Editing a minibinder against a fibronectin type-III domain of collagen XX

An arginine stands out among the threonines and serines of a β-sheet face on the target, the fibronectin type-III domain of the human collagen alpha-1(XX) chain. A glycine-rich loop borders this face, and the binder is a 90-residue helical miniprotein. All structures and binding effects here are computed predictions, not experimental measurements.

Target sequence: PRHLGFSDVSHDAARVFWEGAPRPVRLVRVTYVSSEGGHSGQTEAPGNATSATLGPLSSSTTYTVRVTCLYPGGGSSTLTGRVTTKKA

Starting binder: MAKHKRKRRRRSRSDEEDEEFFFLAFMEFLRNNPRPSRGQMNNFLDAILKALDITVEELERMVRRLRRRYRGDREGDFLEKMIRLLRRRQ

Computed backbone of the complex, before any changes:
């Protein structure tokens, strides 16, 4: 029931969104790696969040994005997707 | 005292998810950099280690599994080079 999607994609940012897990989530961590290599980033969101903003990003660049839900007491689950930024 | 789970390992769902992430990122890296330098490959591996929060040893094992699948292919050649780079860190 969880789905990873992207919206509001620009030349330097993107929004990633997902369906919340069917159980309480302590924290959501979003990580990404640039297709150019050598660049990665991460951001964190509250456990009840269902979206996050990625940025600043390079233009015309594909990012591999991973959303990880961290559960109380340990354990996690992930989704992976890709998004390509627009031309500047 | 505290019981430690030092039993034999099998691939977990987390291991498969990490491998999928690596492979998708690796394919995009090669598409963007068709002839990556040693430095570019090292920088990519650093980014992966940070993104997945795994050890060099764990990444090497993952890459070896993928290399086996792509033996004889261009991708396999670069995976082999990455294995060598990872071994130098250990």
């Amino acid at each position: 029931p969880r789905h990873l999607g992207f919206s509001d994609v620009s030349h330097d940012a993107a929004r990633v969104f997902w369906e919340g897990a069917p159980r309480p989530v302590r924290l959501v961590r979003v990580t990404y790696v640039s297709s150019e290599g050598g660049h990665s980033g991460q951001t964190e969101a509250p456990g009840n969040a269902t979206s996050a903003t990625l940025g600043p990003l390079s233009s015309s660049t594909t990012y591999t994005v991973r959303v990880t839900c961290l559960y109380p007491g340990g354990g996690s689950s992930t989704l992976t997707g890709r998004v390509t930024t627009k031309k500047a | 005292m505290a019981k430690h789970k030092r039993k034999r390992r099998r691939r977990s769902r987390s291991d498969e998810e990490d491998e999928e992430f690596f492979f998708l990122a690796f394919m995009e890296f090669l598409r963007n950099n068709p002839r990556p330098s040693r430095g570019q490959m090292n920088n990519f591996l650093d980014a992966i280690l940070k993104a997945l929060d795994i050890t060099v040893e764990e990444l090497e094992r993952m890459v070896r599994r993928l290399r086996r699948r792509y033996r004889g292919d261009r991708e396999g050649d670069f995976l082999e080079k990455m294995i060598r780079l990872l071994r130098r860190r250990q």

In the starting model, binder helix 1 lies across the sheet. Its Asp18 and Glu28 form salt bridges with target Arg66 and Arg82, and its Phe21 rests between them. Helix 2 meets the loop at target Gly37 and Gly38. Every edit is to the binder, and each design is built on and compared with the current lead, the best design so far.

Design 1. D18Y is predicted to weaken binding to the target sharply. Asp18, on binder helix 1, forms a salt bridge with target Arg66, whereas the tyrosine only packs against that arginine. A bulky neutral ring appears to be a poor replacement for a short polar partner. The starting design remains the lead.

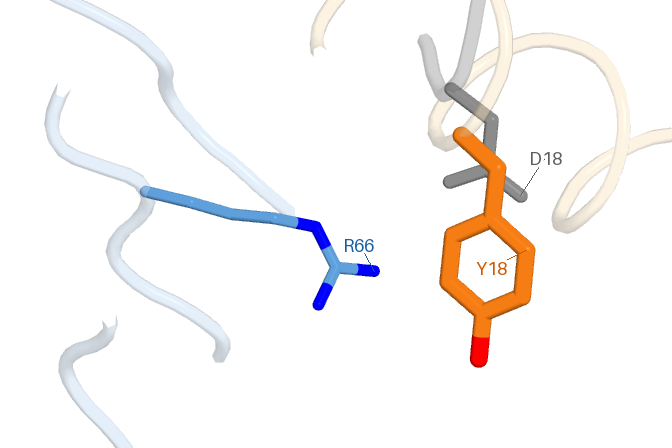
D18Y beside target Arg66, with the old side chain gray, the new one orange and target residues blue. Only one of the repeated predictions is pictured each time, with dashes for its possible hydrogen bonds; the text counts only contacts that most of the models share.

Design 2. As modelled, the E17K/L24F/F29M/L52F mutant should bind much less avidly than the current lead. Binder Lys17 and Phe24 keep their predecessors' contacts with target Thr78 and Thr80, and position 52 still only grazes Arg66. Met29 gives up the phenylalanine's packing on target Glu36 and Gly37, and binder Glu28 stops packing on Arg82. These losses may matter, but no single edit can be blamed. All are dropped.

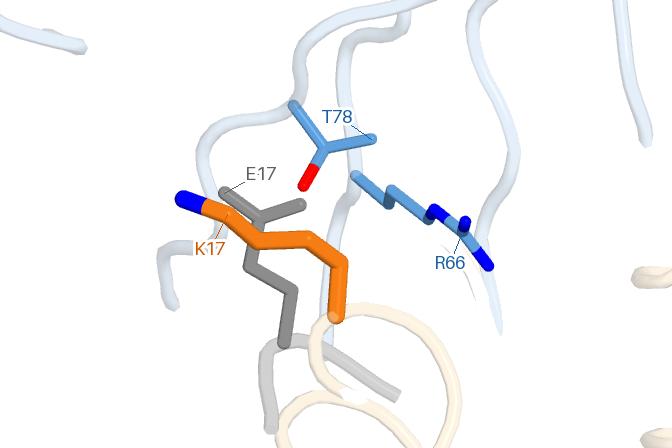
E17K with target Arg66 and Thr78.

Design 3. The D18Q/F44Y variant is expected to bind far less avidly than the current lead. Binder Gln18 scarcely reaches target Arg66, while Tyr44 on helix 2 lies against target Gly37 as the phenylalanine did. The missing salt bridge is the likelier cause, although the added hydroxyl may contribute. Neither edit is kept.

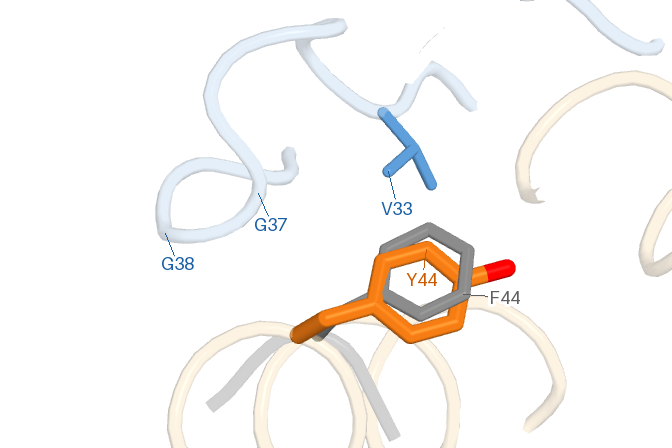
F44Y near target Val33, Gly37 and Gly38.

Design 4. Together, F21M, A25V, E28G and N43H greatly weaken predicted binding, and are discarded. The model cannot place this binder reliably. The edits remove the ring that covers target Val33, Thr64, Val65 and Arg66, enlarge the alanine against Thr64, and delete the acid paired with Arg82. Position 43 only brushes target Gly38 in the lead, so the helix 1 changes are the stronger suspects.

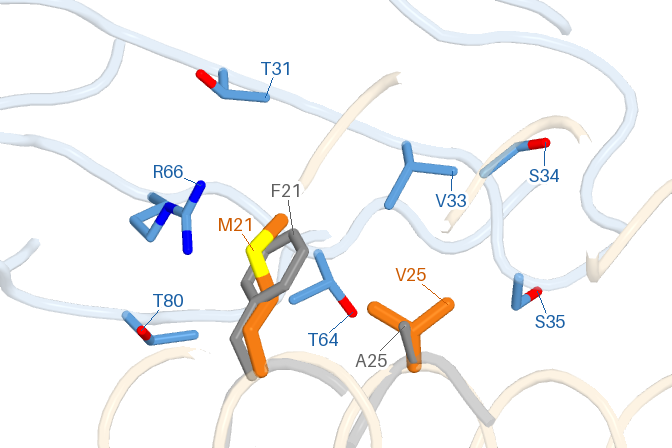
F21M and A25V with nearby target residues, including Val33, Thr64 and Arg66.

Design 5. The F21Y mutant is predicted to bind about as avidly as the current lead. Binder Tyr21 preserves the packing on target Val33, Thr64, Val65 and Arg66 and adds hydrogen bonds to the backbone of Val33 and Thr64. The cost of taking a hydroxyl out of water may cancel what those bonds provide. Phe21 stays.

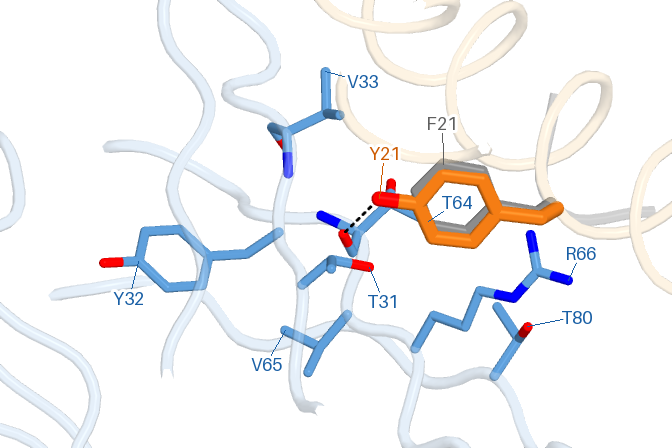
F21Y among target residues including Val33, Thr64, Val65 and Arg66.

Design 6. The A25T variant is expected to bind much less avidly than the current lead. Binder Ala25 packs on target Thr64, but the threonine contacts Val33 instead. The hydrogen bond to target Ser35 also passes from binder Asn33 to Asn32. A β-branched side chain, already less comfortable in a helix, probably crowds this close approach to the sheet. Ala25 stays.

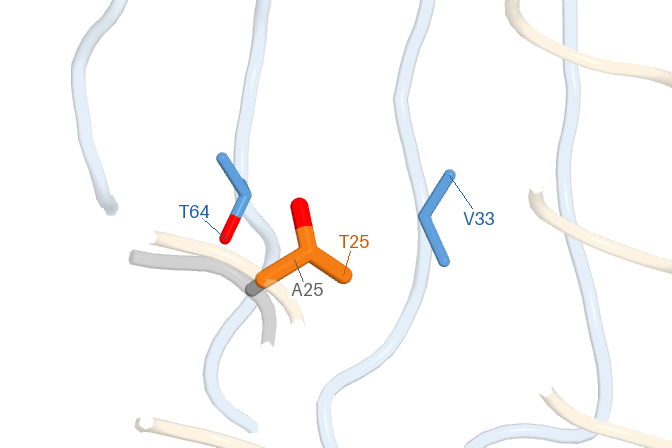
A25T with target Val33 and Thr64.

Design 7. The combination R6K/D18N/L24A/R67Y leaves predicted binding about unchanged. Binder Asn18 replaces the salt bridge to target Arg66 with a hydrogen bond, and Ala24 loses most of the leucine's contact with target Thr80. Binder positions 6 and 67 make no lasting contact. In this combination, a short neutral partner for Arg66 seems adequate and the leucine dispensable. The lead does not change.

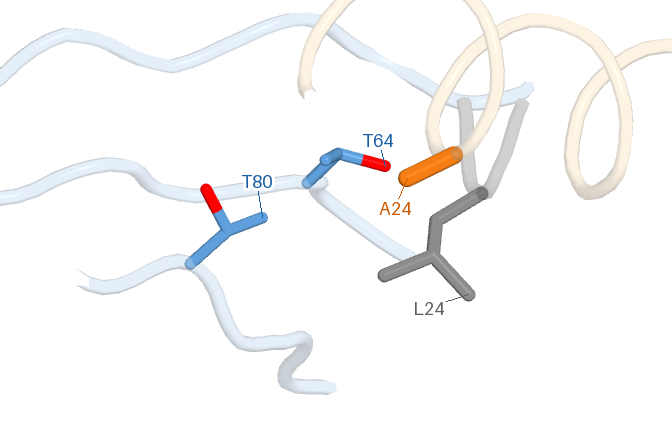
L24A with target Thr64 and Thr80.

Design 8. As modelled, the D18N/L24N/F29L/K50H mutant should bind far less avidly than the current lead, and is set aside. No dependable complex emerges. Since design 7 tolerates Asn18, suspicion shifts to the polar Asn24 where leucine meets target Thr80, or to losing the Phe29 ring beside target Glu36 and Gly37. Binder Lys50 only skims target Ser40, but its replacement cannot be cleared.

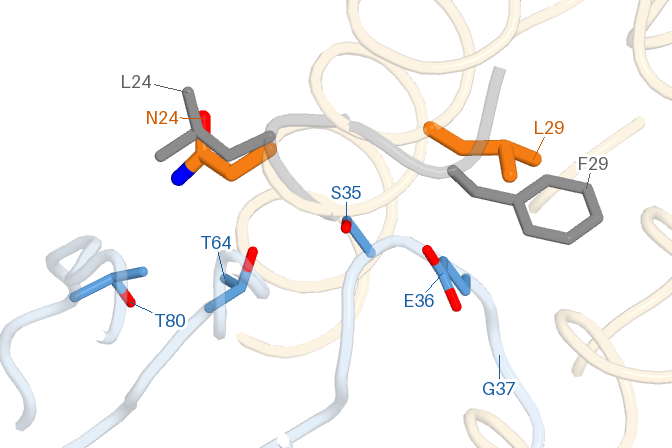
F29L and L24N near target Glu36, Gly37, Thr64 and Thr80.

Design 9. The A47S variant is predicted to bind more avidly than the current lead. Ala47, on binder helix 2, simply packs on target Gly38. The serine hydrogen-bonds to the backbone of Gly38 and His39, and its own backbone bonds to target Ser40. A glycine-rich loop leaves its main chain accessible, which plausibly suits a small hydroxyl. This design becomes the lead.

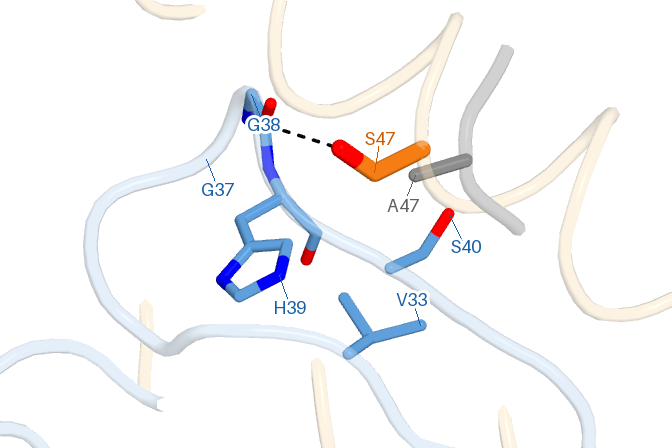
A47S beside target Gly38, His39 and Ser40.

Design 10. Combining E17K, F21V, F29H and S47N severely weakens predicted binding. With no trustworthy placement, only the old contacts can guide interpretation. Valine is probably too small to cover the Phe21 patch, and asparagine may not reproduce the bonds of binder Ser47 to the loop. The residues packing on target Thr78 and Glu36 change too, so the cause is unresolved. None is retained.

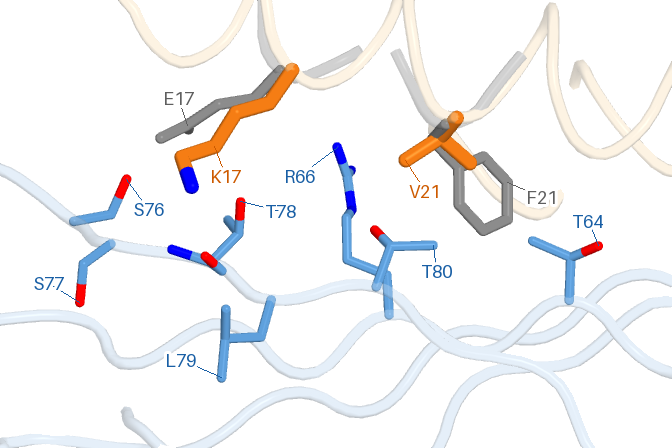
F21V and E17K laid onto the earlier design's pose, near target Thr64, Arg66 and Thr78.

Design 11. The D18Y mutant, now made with Ser47 present, is computed to bind much less avidly than the current lead. As in design 1, the salt bridge to target Arg66 gives way to simple packing. The added bonds on helix 2 apparently cannot compensate, and Asp18 stays.

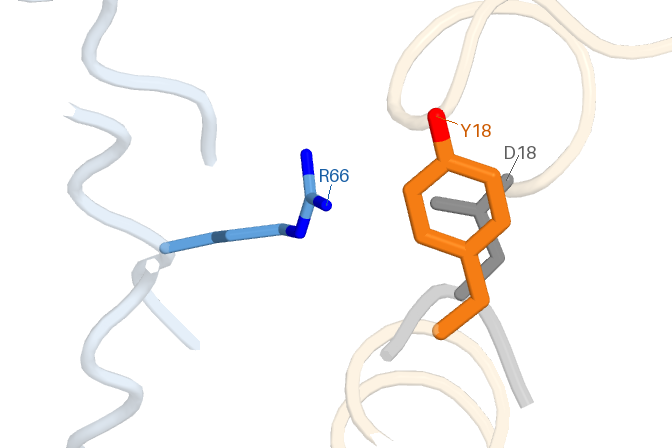
D18Y with target Arg66.

Design 12. The E17Q/L24A variant is expected to bind more avidly than the current lead. Binder Gln17 keeps the packing on target Thr78, hydrogen-bonds to the side chain and backbone of Ser76, and bonds through its own backbone to Arg66. Unlike a carboxylate, an amide can donate hydrogen bonds as well as accept them. Ala24 only grazes target Thr64 and Thr80, while binder Phe21 gains contact with target Thr31. The smaller residue may let the helix settle, so credit cannot be divided. Both edits carry forward.

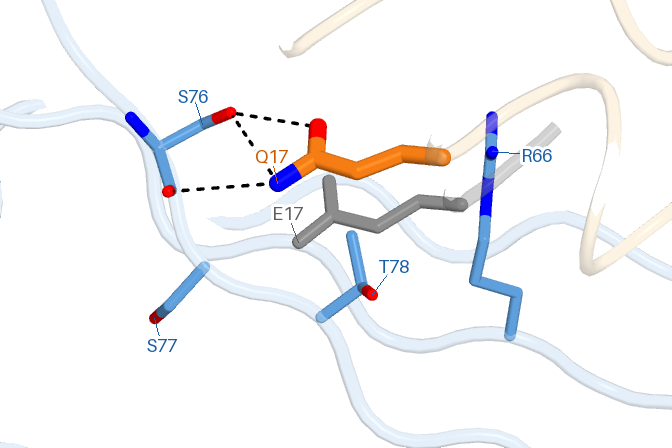
E17Q with target Arg66, Ser76, Ser77 and Thr78.

Design 13. E28K with F29I is predicted to weaken binding greatly. The binder adopts a different pose in which neither position holds a steady contact. Binder Glu28 loses Thr62 and its salt bridge to Arg82 on the target, and Phe29 loses Glu36. Repulsion between lysine and Arg82 is a reasonable explanation, though the isoleucine is not tested separately. The lead stands.

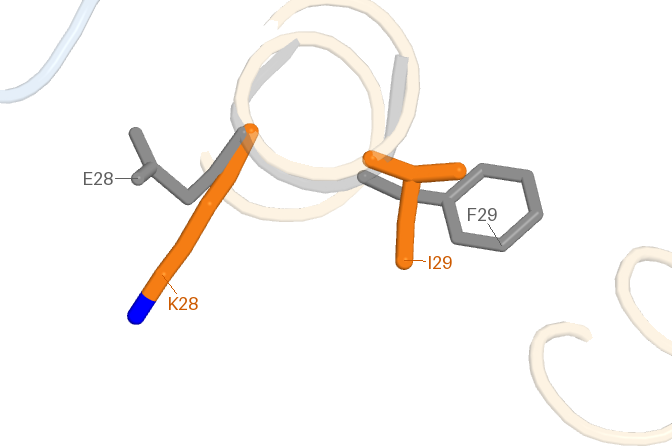
E28K and F29I with the old binder laid onto the new pose, where no target residue is close enough to draw.

Design 14. As modelled, the F26A/N32A mutant should bind about as well as the current lead. Binder position 26 has no stable target contact with either side chain. Ala32 lightly touches target Ser35 and Glu36, where the asparagine packs on Ser35. Neither original side chain seems essential, but the edits are not adopted.

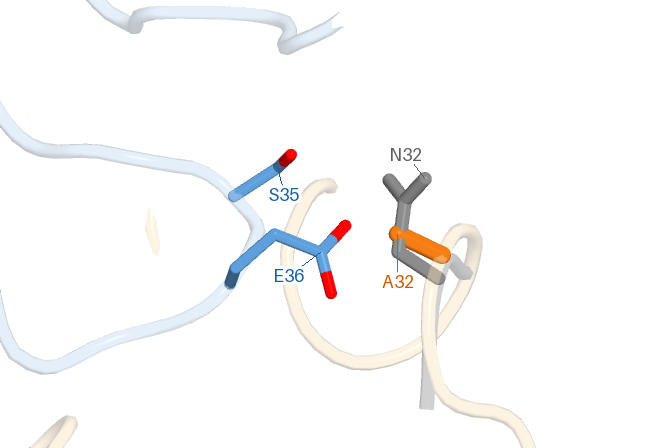
N32A beside target Ser35 and Glu36.

Design 15. The Q17M/I48E variant is expected to bind far less avidly than the current lead, and is dropped. Its position on the target is uncertain. Methionine cannot make the side-chain hydrogen bonds of binder Gln17 to target Ser76. On helix 2, glutamate puts a charge where Ile48 packs on the hydrophobic target Val33. Either mismatch could explain the result.

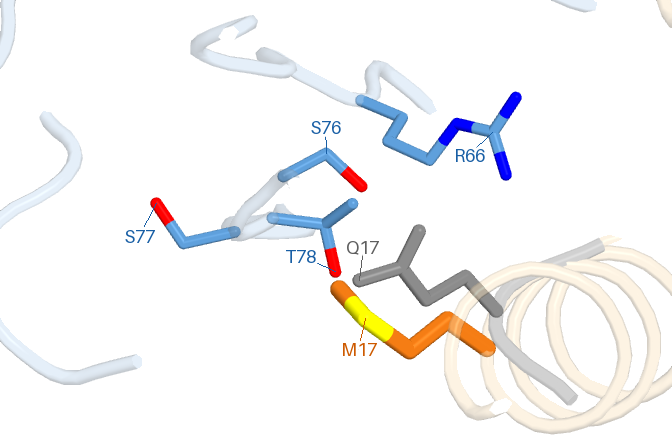
Q17M laid onto the earlier design's pose, near target Arg66, Ser76, Ser77 and Thr78.

Design 16. The set R13Y/E28R/A51R/L52Y strongly weakens predicted binding. The pose changes, leaving none of the edited residues in steady contact. Binder Arg28 again reverses the charge facing target Arg82, and Arg51 adds bulk where alanine lies close to target Val33 and Ser40. Positions 13 and 52 are only marginal contacts in the lead. The resemblance to design 13 points toward position 28 without isolating it. The lead is unchanged.

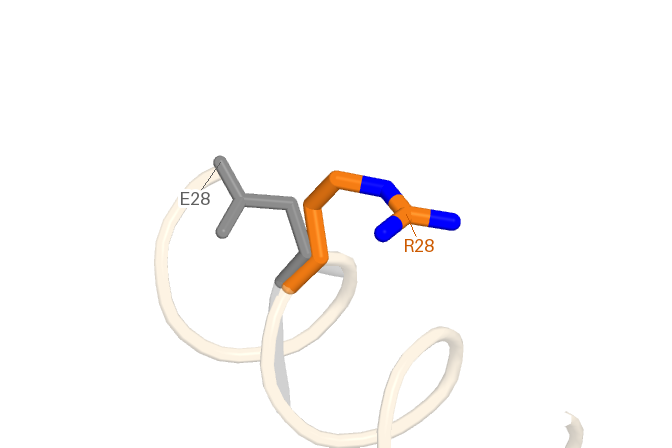
E28R with the old binder laid onto the new pose, where no target residue is near enough to show.

Design 17. The R13F/F21L/F29P/A51G mutant is computed to bind much less avidly than the current lead. The model settles on no reliable arrangement. Leucine lacks the flat surface of binder Phe21, which now spans target residues 31–33 and 64–66. Proline at 29 and glycine at 51 could destabilize their helices, while position 13 has little contact to lose. All are discarded.

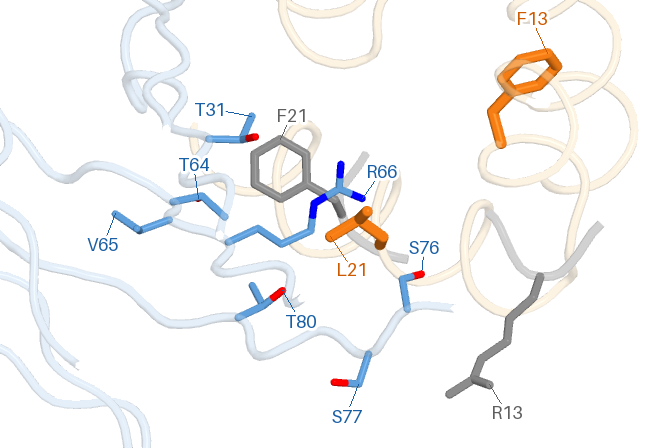
F21L and R13F laid onto the earlier design's pose, near target Thr31, Thr64, Arg66 and Ser76.

Design 18. The R13E/M27L/N32A/K50N variant is predicted to bind more avidly than the current lead. Binder Asn50 hydrogen-bonds to the side chain and backbone of target Ser40, which the lysine only brushes. Binder Arg31 also gains a hydrogen bond to target Thr62. Ala32 packs on target Ser35, Glu13 remains marginal at Ser76, and Leu27 makes no steady contact. The short amide at 50 is a plausible contributor, but is not isolated. All four edits carry forward.

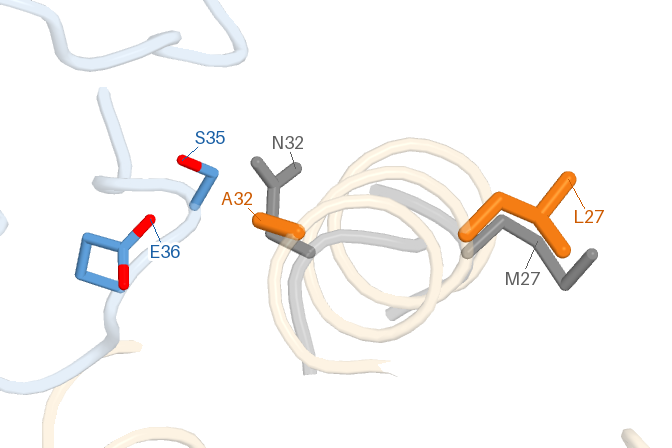
N32A and M27L, with target Ser35 and Glu36.

Design 19. E28D leaves predicted binding essentially unchanged. Binder Asp28 keeps the salt bridge to target Arg82 and the packing on Thr62, and adds a hydrogen bond to Thr64. Binder Ser47 regains its bonds to the loop backbone, which the lead has lost. In exchange, binder Ala25 leaves target Val33, and Arg31 loses its bond to Thr62. Either acid seems to serve, and Glu28 stays.

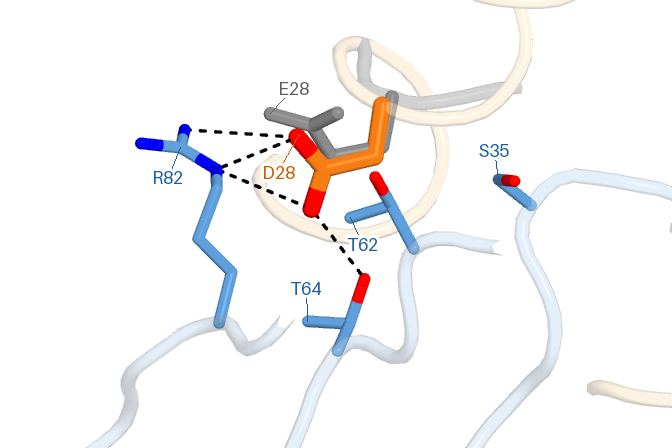
E28D with target Ser35, Thr62, Thr64 and Arg82.

Design 18 is the best overall, carrying R13E, E17Q, L24A, M27L, N32A, A47S and K50N. It is predicted to bind far better than the starting design, with a confidently modelled interface.

Final binder: MAKHKRKRRRRSESDEQDEEFFFAAFLEFLRANPRPSRGQMNNFLDSILNALDITVEELERMVRRLRRRYRGDREGDFLEKMIRLLRRRQ

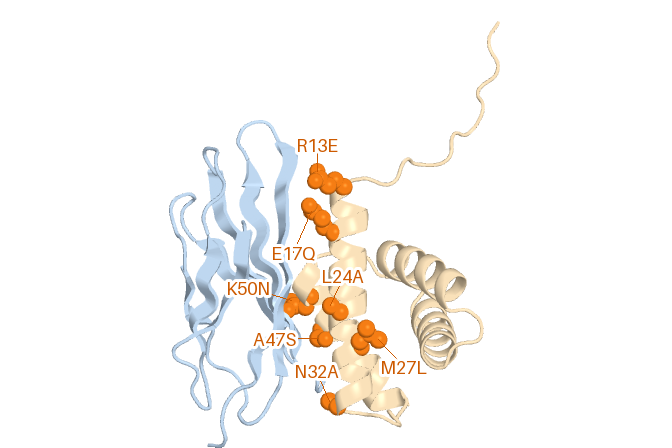
The final complex, with the target pale blue, the binder pale orange and side chains that differ from the start shown as orange spheres.

The predictions favor a central aromatic ring on binder helix 1, flanked by partners for the target's arginines. Position 21 takes phenylalanine or tyrosine over target Val33 and Thr64–Arg66. Position 18 favors a short polar group facing Arg66, with aspartate retained and asparagine tolerated in one combination. Position 28 accepts either acid opposite Arg82. Alanine suits the close approach at 25, and the favored designs pair alanine at 24 with glutamine at 17, which bonds to target Ser76.

On helix 2, the predictions favor serine at 47 and, less certainly, asparagine at 50, both near target Ser40 and the adjoining loop. Hydrophobic Phe44 and Ile48 cover target Val33.

The clearest edits to avoid are tyrosine at 18 and threonine at 25. Evidence from combined edits also argues against a positive charge at 28, a nonaromatic residue at 21, a charge at 48 and replacing Phe29. Extra hydrogen bonds alone do not assure better predicted binding, as Tyr21 shows.